Side-chain changes in a nanobody against a NifU C-terminal domain protein

The target is the NIF system FeS cluster assembly NifU C-terminal domain-containing protein from Actinomycetes.

Target sequence: MSELVDSATVDAALLQFTEMMATDGYVLSWSLSGEAAVVVRIDATADACADCLVPKPVIEAIMASALESTPYSLDHVVLPAGGH

Starting nanobody, numbered sequentially along the chain: QVQLQESGGGLVQPGGSLRLSCIASGRTEKIHFEGWFRQVPGKERTFVSGIMFRNDFWYYVNSVKGRFTISRDRAKNTVYLQMNSLKPEDTAVYYCAAFLGFMDDMYWGQGTQVTVSS

Structure prediction before any mutation:
Amino acid sequence: MSELVDSATVDAALLQFTEMMATDGYVLSWSLSGEAAVVVRIDATADACADCLVPKPVIEAIMASALESTPYSLDHVVLPAGGH
Amino acid sequence: QVQLQESGGGLVQPGGSLRLSCIASGRTEKIHFEGWFRQVPGKERTFVSGIMFRNDFWYYVNSVKGRFTISRDRAKNTVYLQMNSLKPEDTAVYYCAAFLGFMDDMYWGQGTQVTVSS
């Protein structure tokens, strides 16, 4: 079996949080930083609720836990830098 | 500006249950997120479960999913962690933590010891 990026598996693992973030005006995306290490990026839209974002360590714990059922692990989370 | 008081810890046999409580006082209307962390001696505090107050979304780390349930009584400013099917690896000091906003304003309780042993 080849080790290919299975974006559907990562997307499914993060779906609940992705939908929750979207409700608050945040867009979640991800990319690989290594063989199986995932960087999660959270960007704010113009409608983002500035006070609705949980602390970075909590986001990272939730993302790492969500990925435990997959071959991937969390590298880190990148938070919004001012409302993209 | 927020004070947190945990209770409900104790000694329990494997397979047993405990219910932790976290009563918040002070500027509780500013709390956006409240959660539970746990710490084993010599290790960092790790997130266990939390709740976002805006929409009551619940979060759990995988190791406690299906065994722990977080809930909230808004009238009493209290968040509960129902811990079922406890295992020795759940032994830790459990801390309640509240987050009041985007900036890193975390408030912590004093911690309550949970010990799971036969």
């Amino acid at each position: 079996m080849s080790e290919l990026v299975d974006s559907a598996t990562v997307d499914a693992a993060l779906l609940q949080f992705t939908e929750m973030m979207a409700t608050d005006g945040y867009v979640l995306s991800w990319s690989l930083s290594g063989e199986a290490a995932v960087v999660v990026r959270i960007d704010a839209t113009a409608d983002a609720c500035a006070d609705c974002l949980v602390p970075k360590p909590v986001i990272e714990a939730i993302m790492a836990s969500a990925l435990e059922s997959t071959p991937y692990s969390l590298d880190h989370v990148v938070l919004p830098a001012g409302g993209h | 500006q927020v004070q947190l008081q945990e209770s409900g810890g104790g000694l329990v046999q494997p397979g047993g249950s405990l219910r932790l409580s976290c009563i918040a006082s002070g500027r509780t209307e500013k709390i956006h997120f409240e959660g539970w962390f746990r710490q084993v001696p010599g290790k960092e505090r790790t997130f266990v479960s939390g709740i976002m107050f805006r929409n009551d979304f619940w979060y759990y780390v995988n190791s406690v999913k299906g065994r722990f349930t977080i809930s909230r009584d808004r009238a009493k400013n209290t968040v509960y962690l129902q811990m079922n099917s406890l295992k020795p690896e759940d032994t830790a000091v459990y801390y309640c933590a509240a987050f009041l906003g985007f900036m890193d304003d975390m408030y912590w309780g004093q911690g309550t010891q949970v010990t799971v042993s036969s």

Nothing here rests on measurement; every structure and every effect on binding is a prediction.

Trial 1. With F33->L and F102->Y in place, predicted binding stayed about level. In the binder's CDR1, L33 traded the target's V58 for V54, another nonpolar partner. In CDR3, Y102 kept the target's L53 and exchanged A50 for G83 and H84. These trades may have roughly balanced, and the starting design remained the current lead.

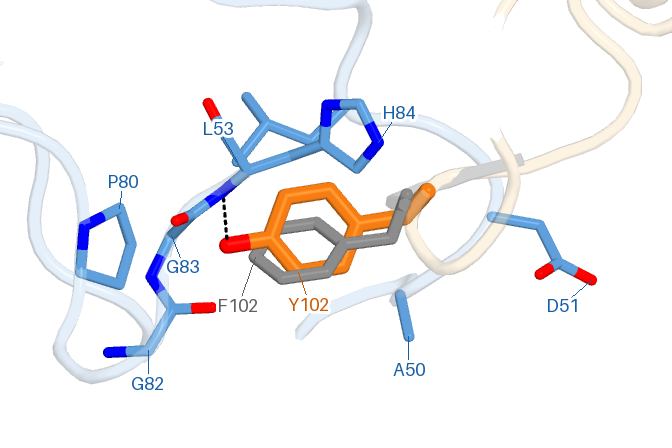
F102->Y near the target's A50, L53, G83 and H84, with the old side chain gray, the new one orange and target residues blue. The close-ups each come from a single predicted structure, whose polar contacts are dashed; only those that persist from model to model count as bonds in the text.

Trial 2. H32->Y and D105->E greatly strengthened predicted binding. The binder shifted, and position 32 in CDR1 left the target's D51 for P55, whose ring suits an aromatic face. The binder's F99 also gained the target's V58. Position 105 in CDR3 had no lasting contact either way, so the tyrosine offered the likelier explanation, though it was not tested alone. Both changes entered the current lead.

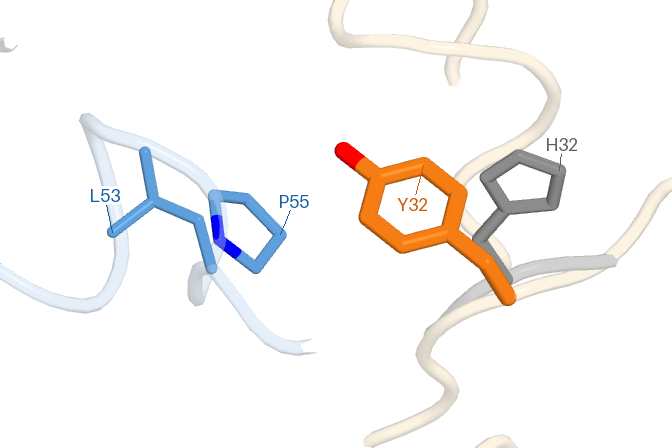
H32->Y beside the target's L53 and P55, with the old binder overlaid on the new pose.

Trial 3. In the R54->A and W58->T variant, the binder's modelled hold was far weaker. The long CDR2 arginine had rested against the target's D51 and C52, and the tryptophan had grazed its M20. Neither smaller replacement kept a contact, and the binder adopted a different pose, so the loss may have involved the whole arrangement. The pair was set aside.

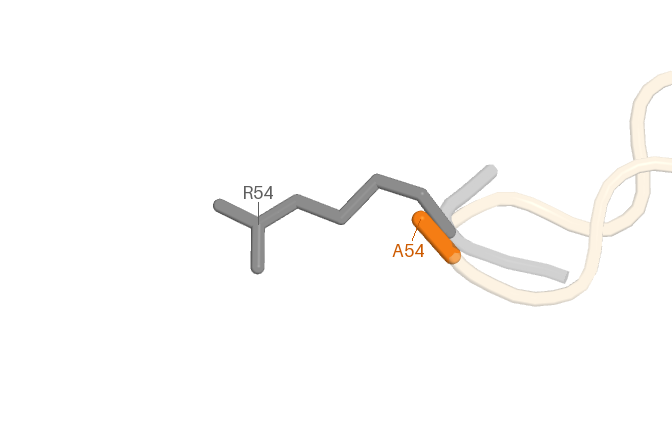
R54->A, with the old binder overlaid on the new pose and no target residue near enough to draw.

Trial 4. F99->S and F102->I amounted to a large downgrade in predicted binding. In CDR3, the small, polar S99 kept the target's P55 but lost V58, while I102 newly reached L53. The binder shifted, gaining CDR2 contacts with the target's M20 and Q16, but its Y32 and F33 left P55 and its F47 left V58. The ring at 99 may have helped seat this nonpolar cluster. Neither change was kept.

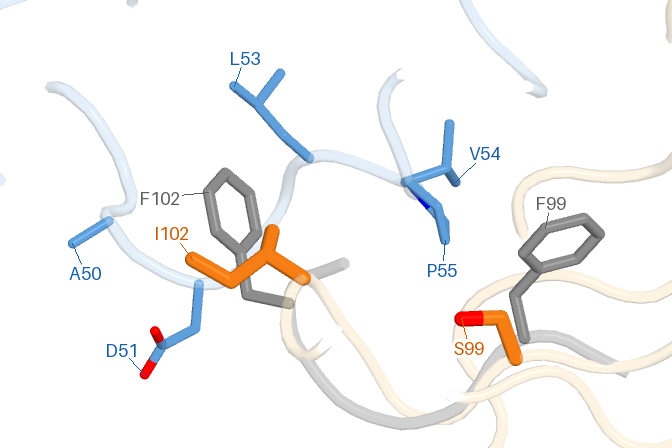
F99->S and F102->I near the target's L53, V54 and P55, with the old binder overlaid on the new pose.

Trial 5. Taken together, R54->A, W58->T, F102->E and M103->T appeared to favor binding in the model. The binder's A54 touched the target's D51 but lacked arginine's contact with C52, and T58 grazed M20 as tryptophan had. CDR3 positions 102 and 103 made no stable contact before or after. The CDR2 pair that had fared badly in trial 3 thus did well alongside two more polar CDR3 residues, a reversal the contacts did not explain. All four changes entered the current lead.

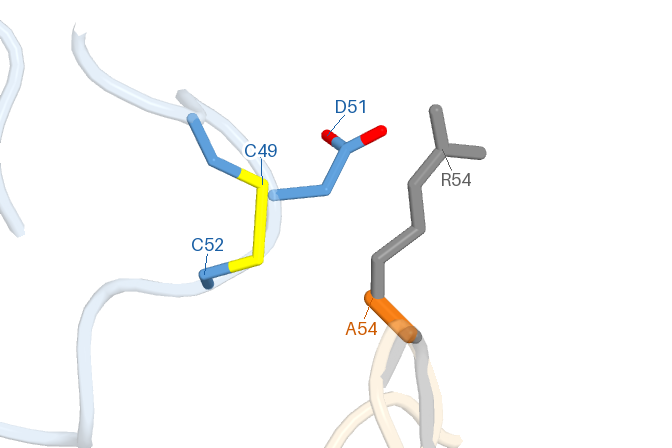
R54->A beside the target's C49, D51 and C52.

Trial 6. With Y32->Q and T58->H in place, predicted binding fell sharply. The binder's Q32 only brushed the target's P55, and H58 lost the light contact with M20. The pose moved: although the framework made new contacts with the target's A61 and S65, the binder's F33 left P55 and its F47 left V58 and A61. A flexible amide was probably a poor substitute for a ring against proline. The current lead stood.

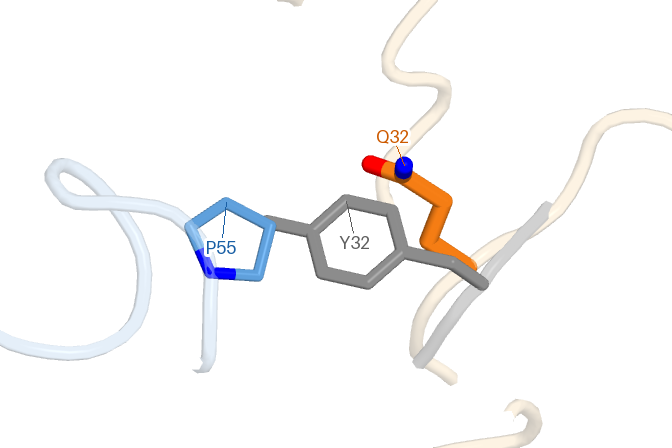
Y32->Q beside the target's P55, with the old binder overlaid on the new pose.

Trial 7. N55->R and F99->I greatly weakened predicted binding. In CDR2, N55 had hydrogen-bonded to the target's D24 and lain against C52; arginine formed a salt bridge with D24 but gave up C52. I99 held the target's P55 without V58, and as the binder shifted, its F33 lost V54 and P55. The new charge pair apparently could not offset the thinner nonpolar contact. Both changes were dropped.

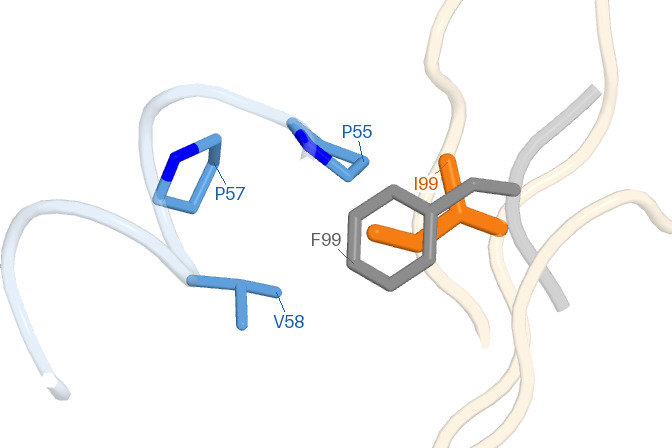
F99->I near the target's P55, P57 and V58.

Trial 8. In the F33->Y and M52->Y variant, the predicted hold was far weaker. The binder's F33 had covered the target's V54, P55 and V58, and its CDR2 residue M52 had lain along C52, L53 and V54. An added hydroxyl and a bulky ring might have crowded this patch, but the variant could not be placed reliably, so that remained a guess. The current lead was retained.

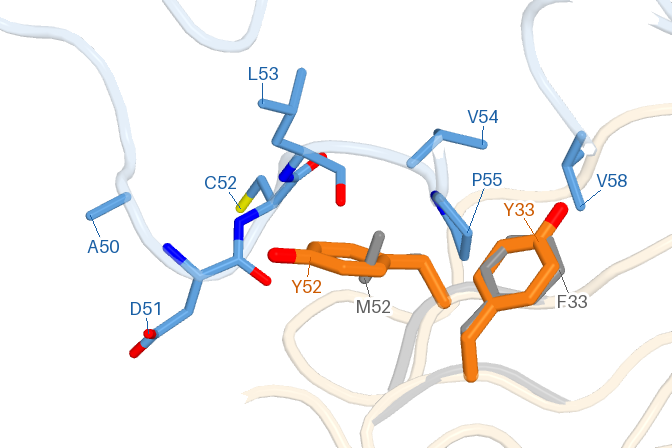
M52->Y and F33->Y near the target's C52 to P55 and V58, with the variant overlaid on the earlier pose.

Trial 9. A54->F, F57->T, F99->W and L100->D added up to a large downgrade in modelled binding. Previously, the binder's A54 had touched the target's D51, F57 had spanned M20, T23 and D24, and F99 had covered P55 and V58; L100 had no regular partner. No dependable pose emerged, so the new contacts were unknown and no single change could be blamed. None was carried forward.

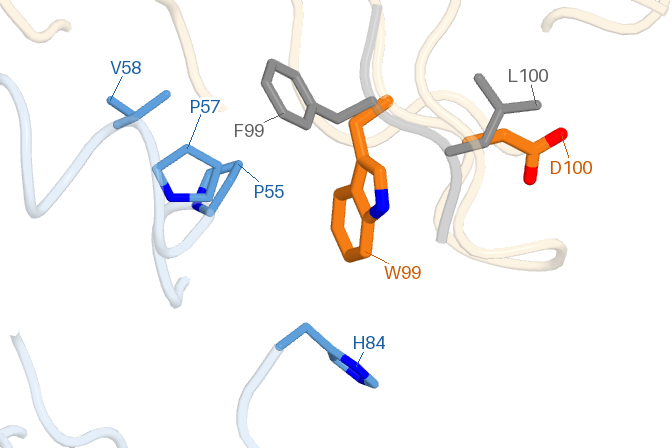
F99->W and L100->D near the target's P55, P57, V58 and H84, with the variant overlaid on the earlier pose.

Trial 10. As a pair, F33->M and D104->R appeared roughly binding-neutral in the prediction. Methionine reached the same target residues as phenylalanine, V54, P55 and V58, suggesting that a flexible nonpolar chain could replace the ring. In CDR3, R104 made fuller contact with the target's H84, while the binder's M52 lost L53. The current lead stayed as it was.

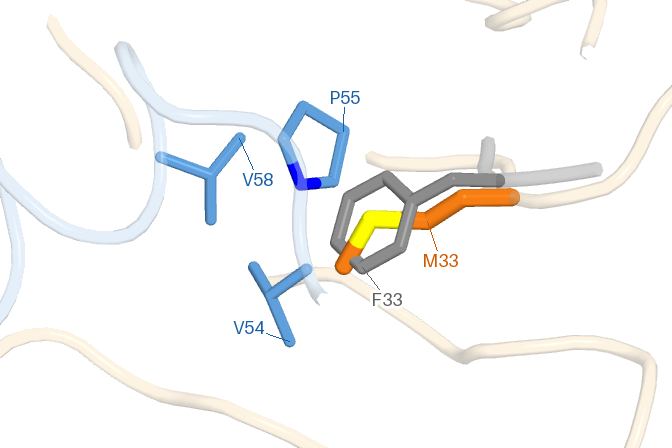
F33->M against the target's V54, P55 and V58.

Trial 11. With Y32->F and Y59->F in place, predicted binding fell steeply. Each change removed only a hydroxyl, yet the binder's F32 lost the target's P55, and F59 in CDR2 lost V54 while keeping F17, M20 and I62. The binder's F33 and F47 also shed contacts. Neither tyrosine had shown a hydrogen bond to the target, so one or both hydroxyls may have helped indirectly, by positioning the rings. Both tyrosines stayed.

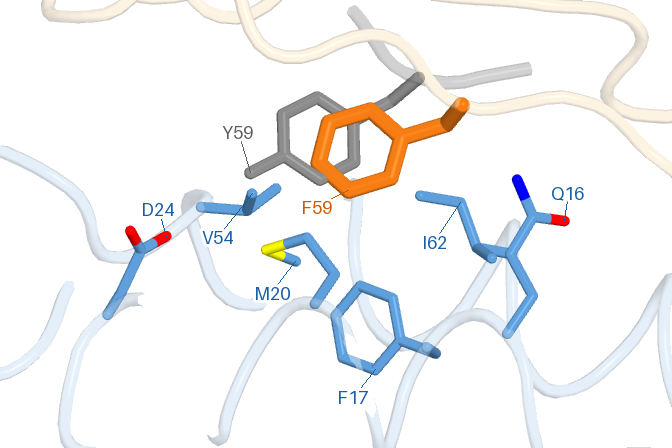
Y59->F among the target's F17, M20, V54 and I62.

Trial 12. E34->M, M52->S, A54->S and N55->K weakened predicted binding. The binder's K55 formed a salt bridge with the target's D24 and a hydrogen bond to the T23 backbone, and S54 moved from D51 to C52. Position 34 in CDR1 stayed out of contact. Serine at 52, however, lost the target's whole C52 to V54 stretch, which plausibly outweighed the polar gains. The set was discarded.

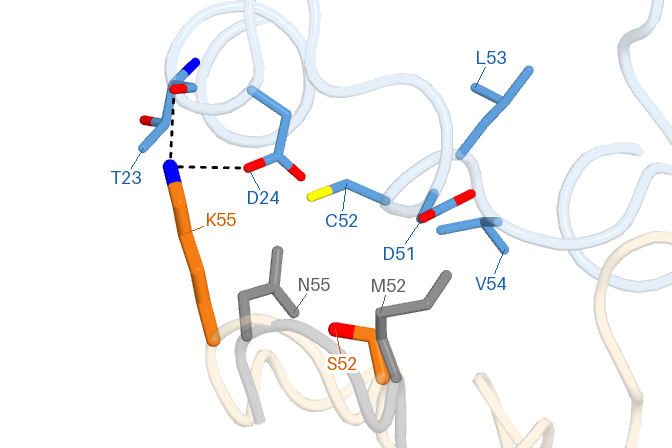
N55->K and M52->S near the target's T23, D24, C52, L53 and V54.

Trial 13. In the N55->E and F99->L variant, the modelled hold was much weaker. The binder's E55 lost the target's D24 and C52, perhaps because the two acids repelled each other. L99 left the target's P55 and merely skimmed V58, and the binder shifted, loosening its F33, F47 and M52. As with serine and isoleucine, a nonaromatic residue at 99 failed to span P55 and V58. The current lead held.

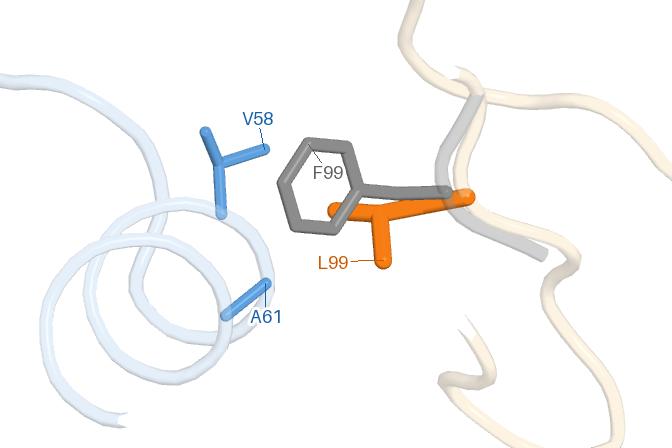
F99->L near the target's V58 and A61, with the old binder overlaid on the new pose.

Trial 14. M52->L, F57->T, F99->W and M106->E were a downgrade to predicted binding. The binder's W99 preserved contact with the target's P55 and V58, and position 106 in CDR3 had no partner either way. L52 lost the target's L53, while T57 kept only a trace of the ring's contact with M20, T23 and D24. The framework's V61 also left the target's S65. Reduced CDR2 coverage seemed the likelier cost, and nothing was kept.

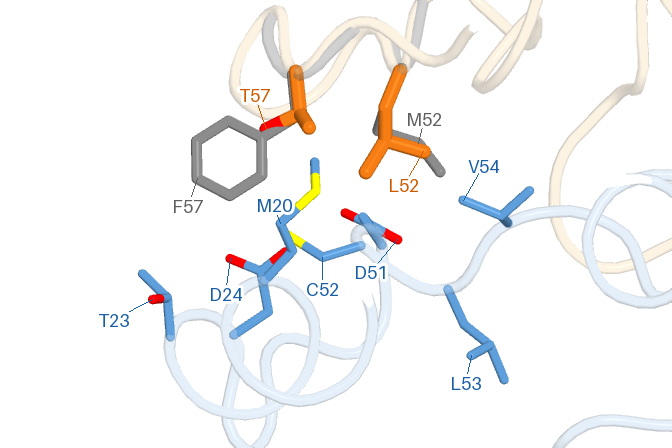
M52->L and F57->T near the target's M20, T23, D24 and C52 to V54.

Trial 15. Taken together, N55->K and D104->H appeared to disfavor binding strongly in the model. The binder's K55 paired with the target's D24 but lost C52, and H104 lost a faint contact with H84. Nearby, the binder's M52, A54 and F57 let go of the target's L53, D51 and T23, respectively. The longer lysine may have reached D24 at its neighbors' expense. The current lead was unchanged.

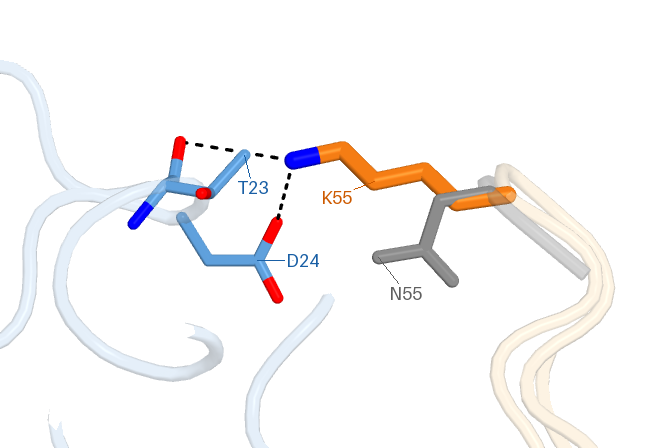
N55->K beside the target's T23 and D24, with the old binder overlaid on the new pose.

Trial 16. With A54->S, N55->K, F57->T and L100->D in place, predicted binding dropped a long way. This time the binder's K55 both paired with the target's D24 and retained C52. But T57 lost the target's M20, T23 and D24, S54 only skimmed D51 and C52, and position 100 remained out of contact. The binder's F33, Y59 and V61 lost contacts too. A salt bridge apparently could not make up for so much lost surface, and the changes were dropped.

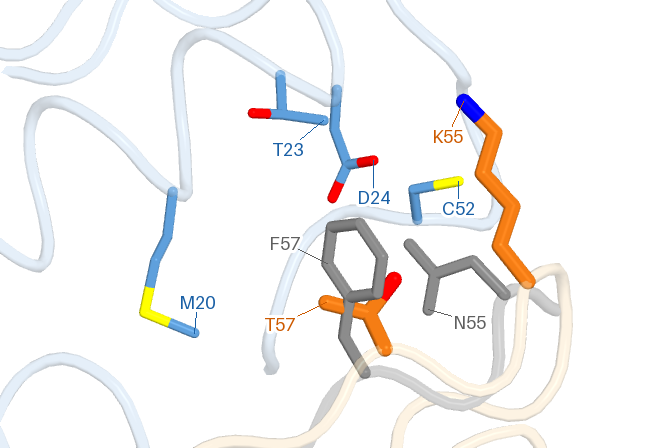
N55->K and F57->T near the target's M20, T23, D24 and C52.

Trial 17. M52->Q and F99->W strengthened predicted binding. Methionine had simply lain along the target's loop, whereas glutamine, similar in length but tipped with an amide, hydrogen-bonded to the backbone of D51, C52 and L53. The binder's W99 covered the target's P55 and V58 as phenylalanine had, and its A54 gained C52. The backbone bonds were an appealing explanation, though glutamine was not tested alone. Both changes entered the current lead.

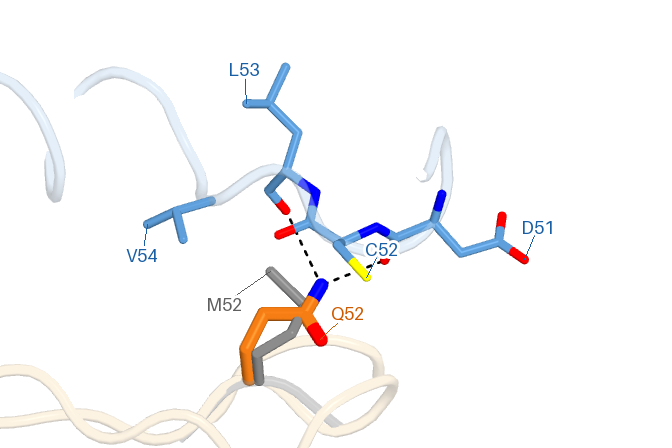
M52->Q beside the target's D51, C52, L53 and V54.

Trial 18. In the Y32->A, F33->G, F57->Y and Y59->R variant, the predicted hold was far weaker. The changes removed the CDR1 rings that had covered the target's V54, P55 and V58, added a hydroxyl near M20, T23 and D24, and put a charge where the binder's Y59 had met F17, M20, V54 and I62. Lost nonpolar contact was a plausible cause, but no trustworthy pose was available to check it. None of the changes was kept.

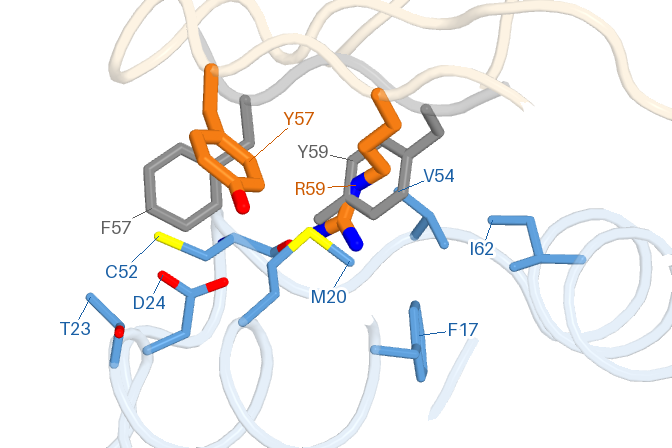
Y59->R and F57->Y near the target's F17, M20, T23, D24, V54 and I62.

The best design overall came from trial 17, with a confidently modelled interface and far better predicted binding than the start. It carried H32->Y, M52->Q, R54->A, W58->T, F99->W, F102->E, M103->T and D105->E.

Final nanobody: QVQLQESGGGLVQPGGSLRLSCIASGRTEKIYFEGWFRQVPGKERTFVSGIQFANDFTYYVNSVKGRFTISRDRAKNTVYLQMNSLKPEDTAVYYCAAWLGETDEMYWGQGTQVTVSS

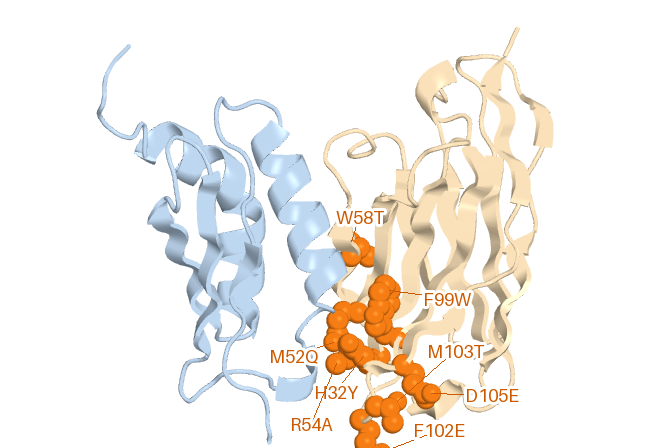
The final complex, with the target pale blue, the binder pale orange and side chains differing from the start as orange spheres.

Every trial combined changes, so single-position preferences remained inferences. The predictions favored broad nonpolar cover of the target's V54, P55 and V58, using tyrosine at binder position 32, phenylalanine or methionine at 33, and tryptophan or phenylalanine at 99. They also favored keeping the binder's F57 against the target's M20, T23 and D24, and its Y59 against F17, M20, V54 and I62. In the framework, which was never varied, F47 met the target's V58, A61 and I62, V61 and N62 met its S65, and K65 hydrogen-bonded to its Q16.

At the polar edge, the predictions favored neutral amides: the binder's Q52 for the target's D51 to L53 backbone, and its N55 for D24, with a small alanine at 54 in the final context. They disfavored variants with a charge of either sign at binder position 55, even when a salt bridge formed, as well as those that removed the ring at 32, 57 or 99 or replaced the tyrosine at 59.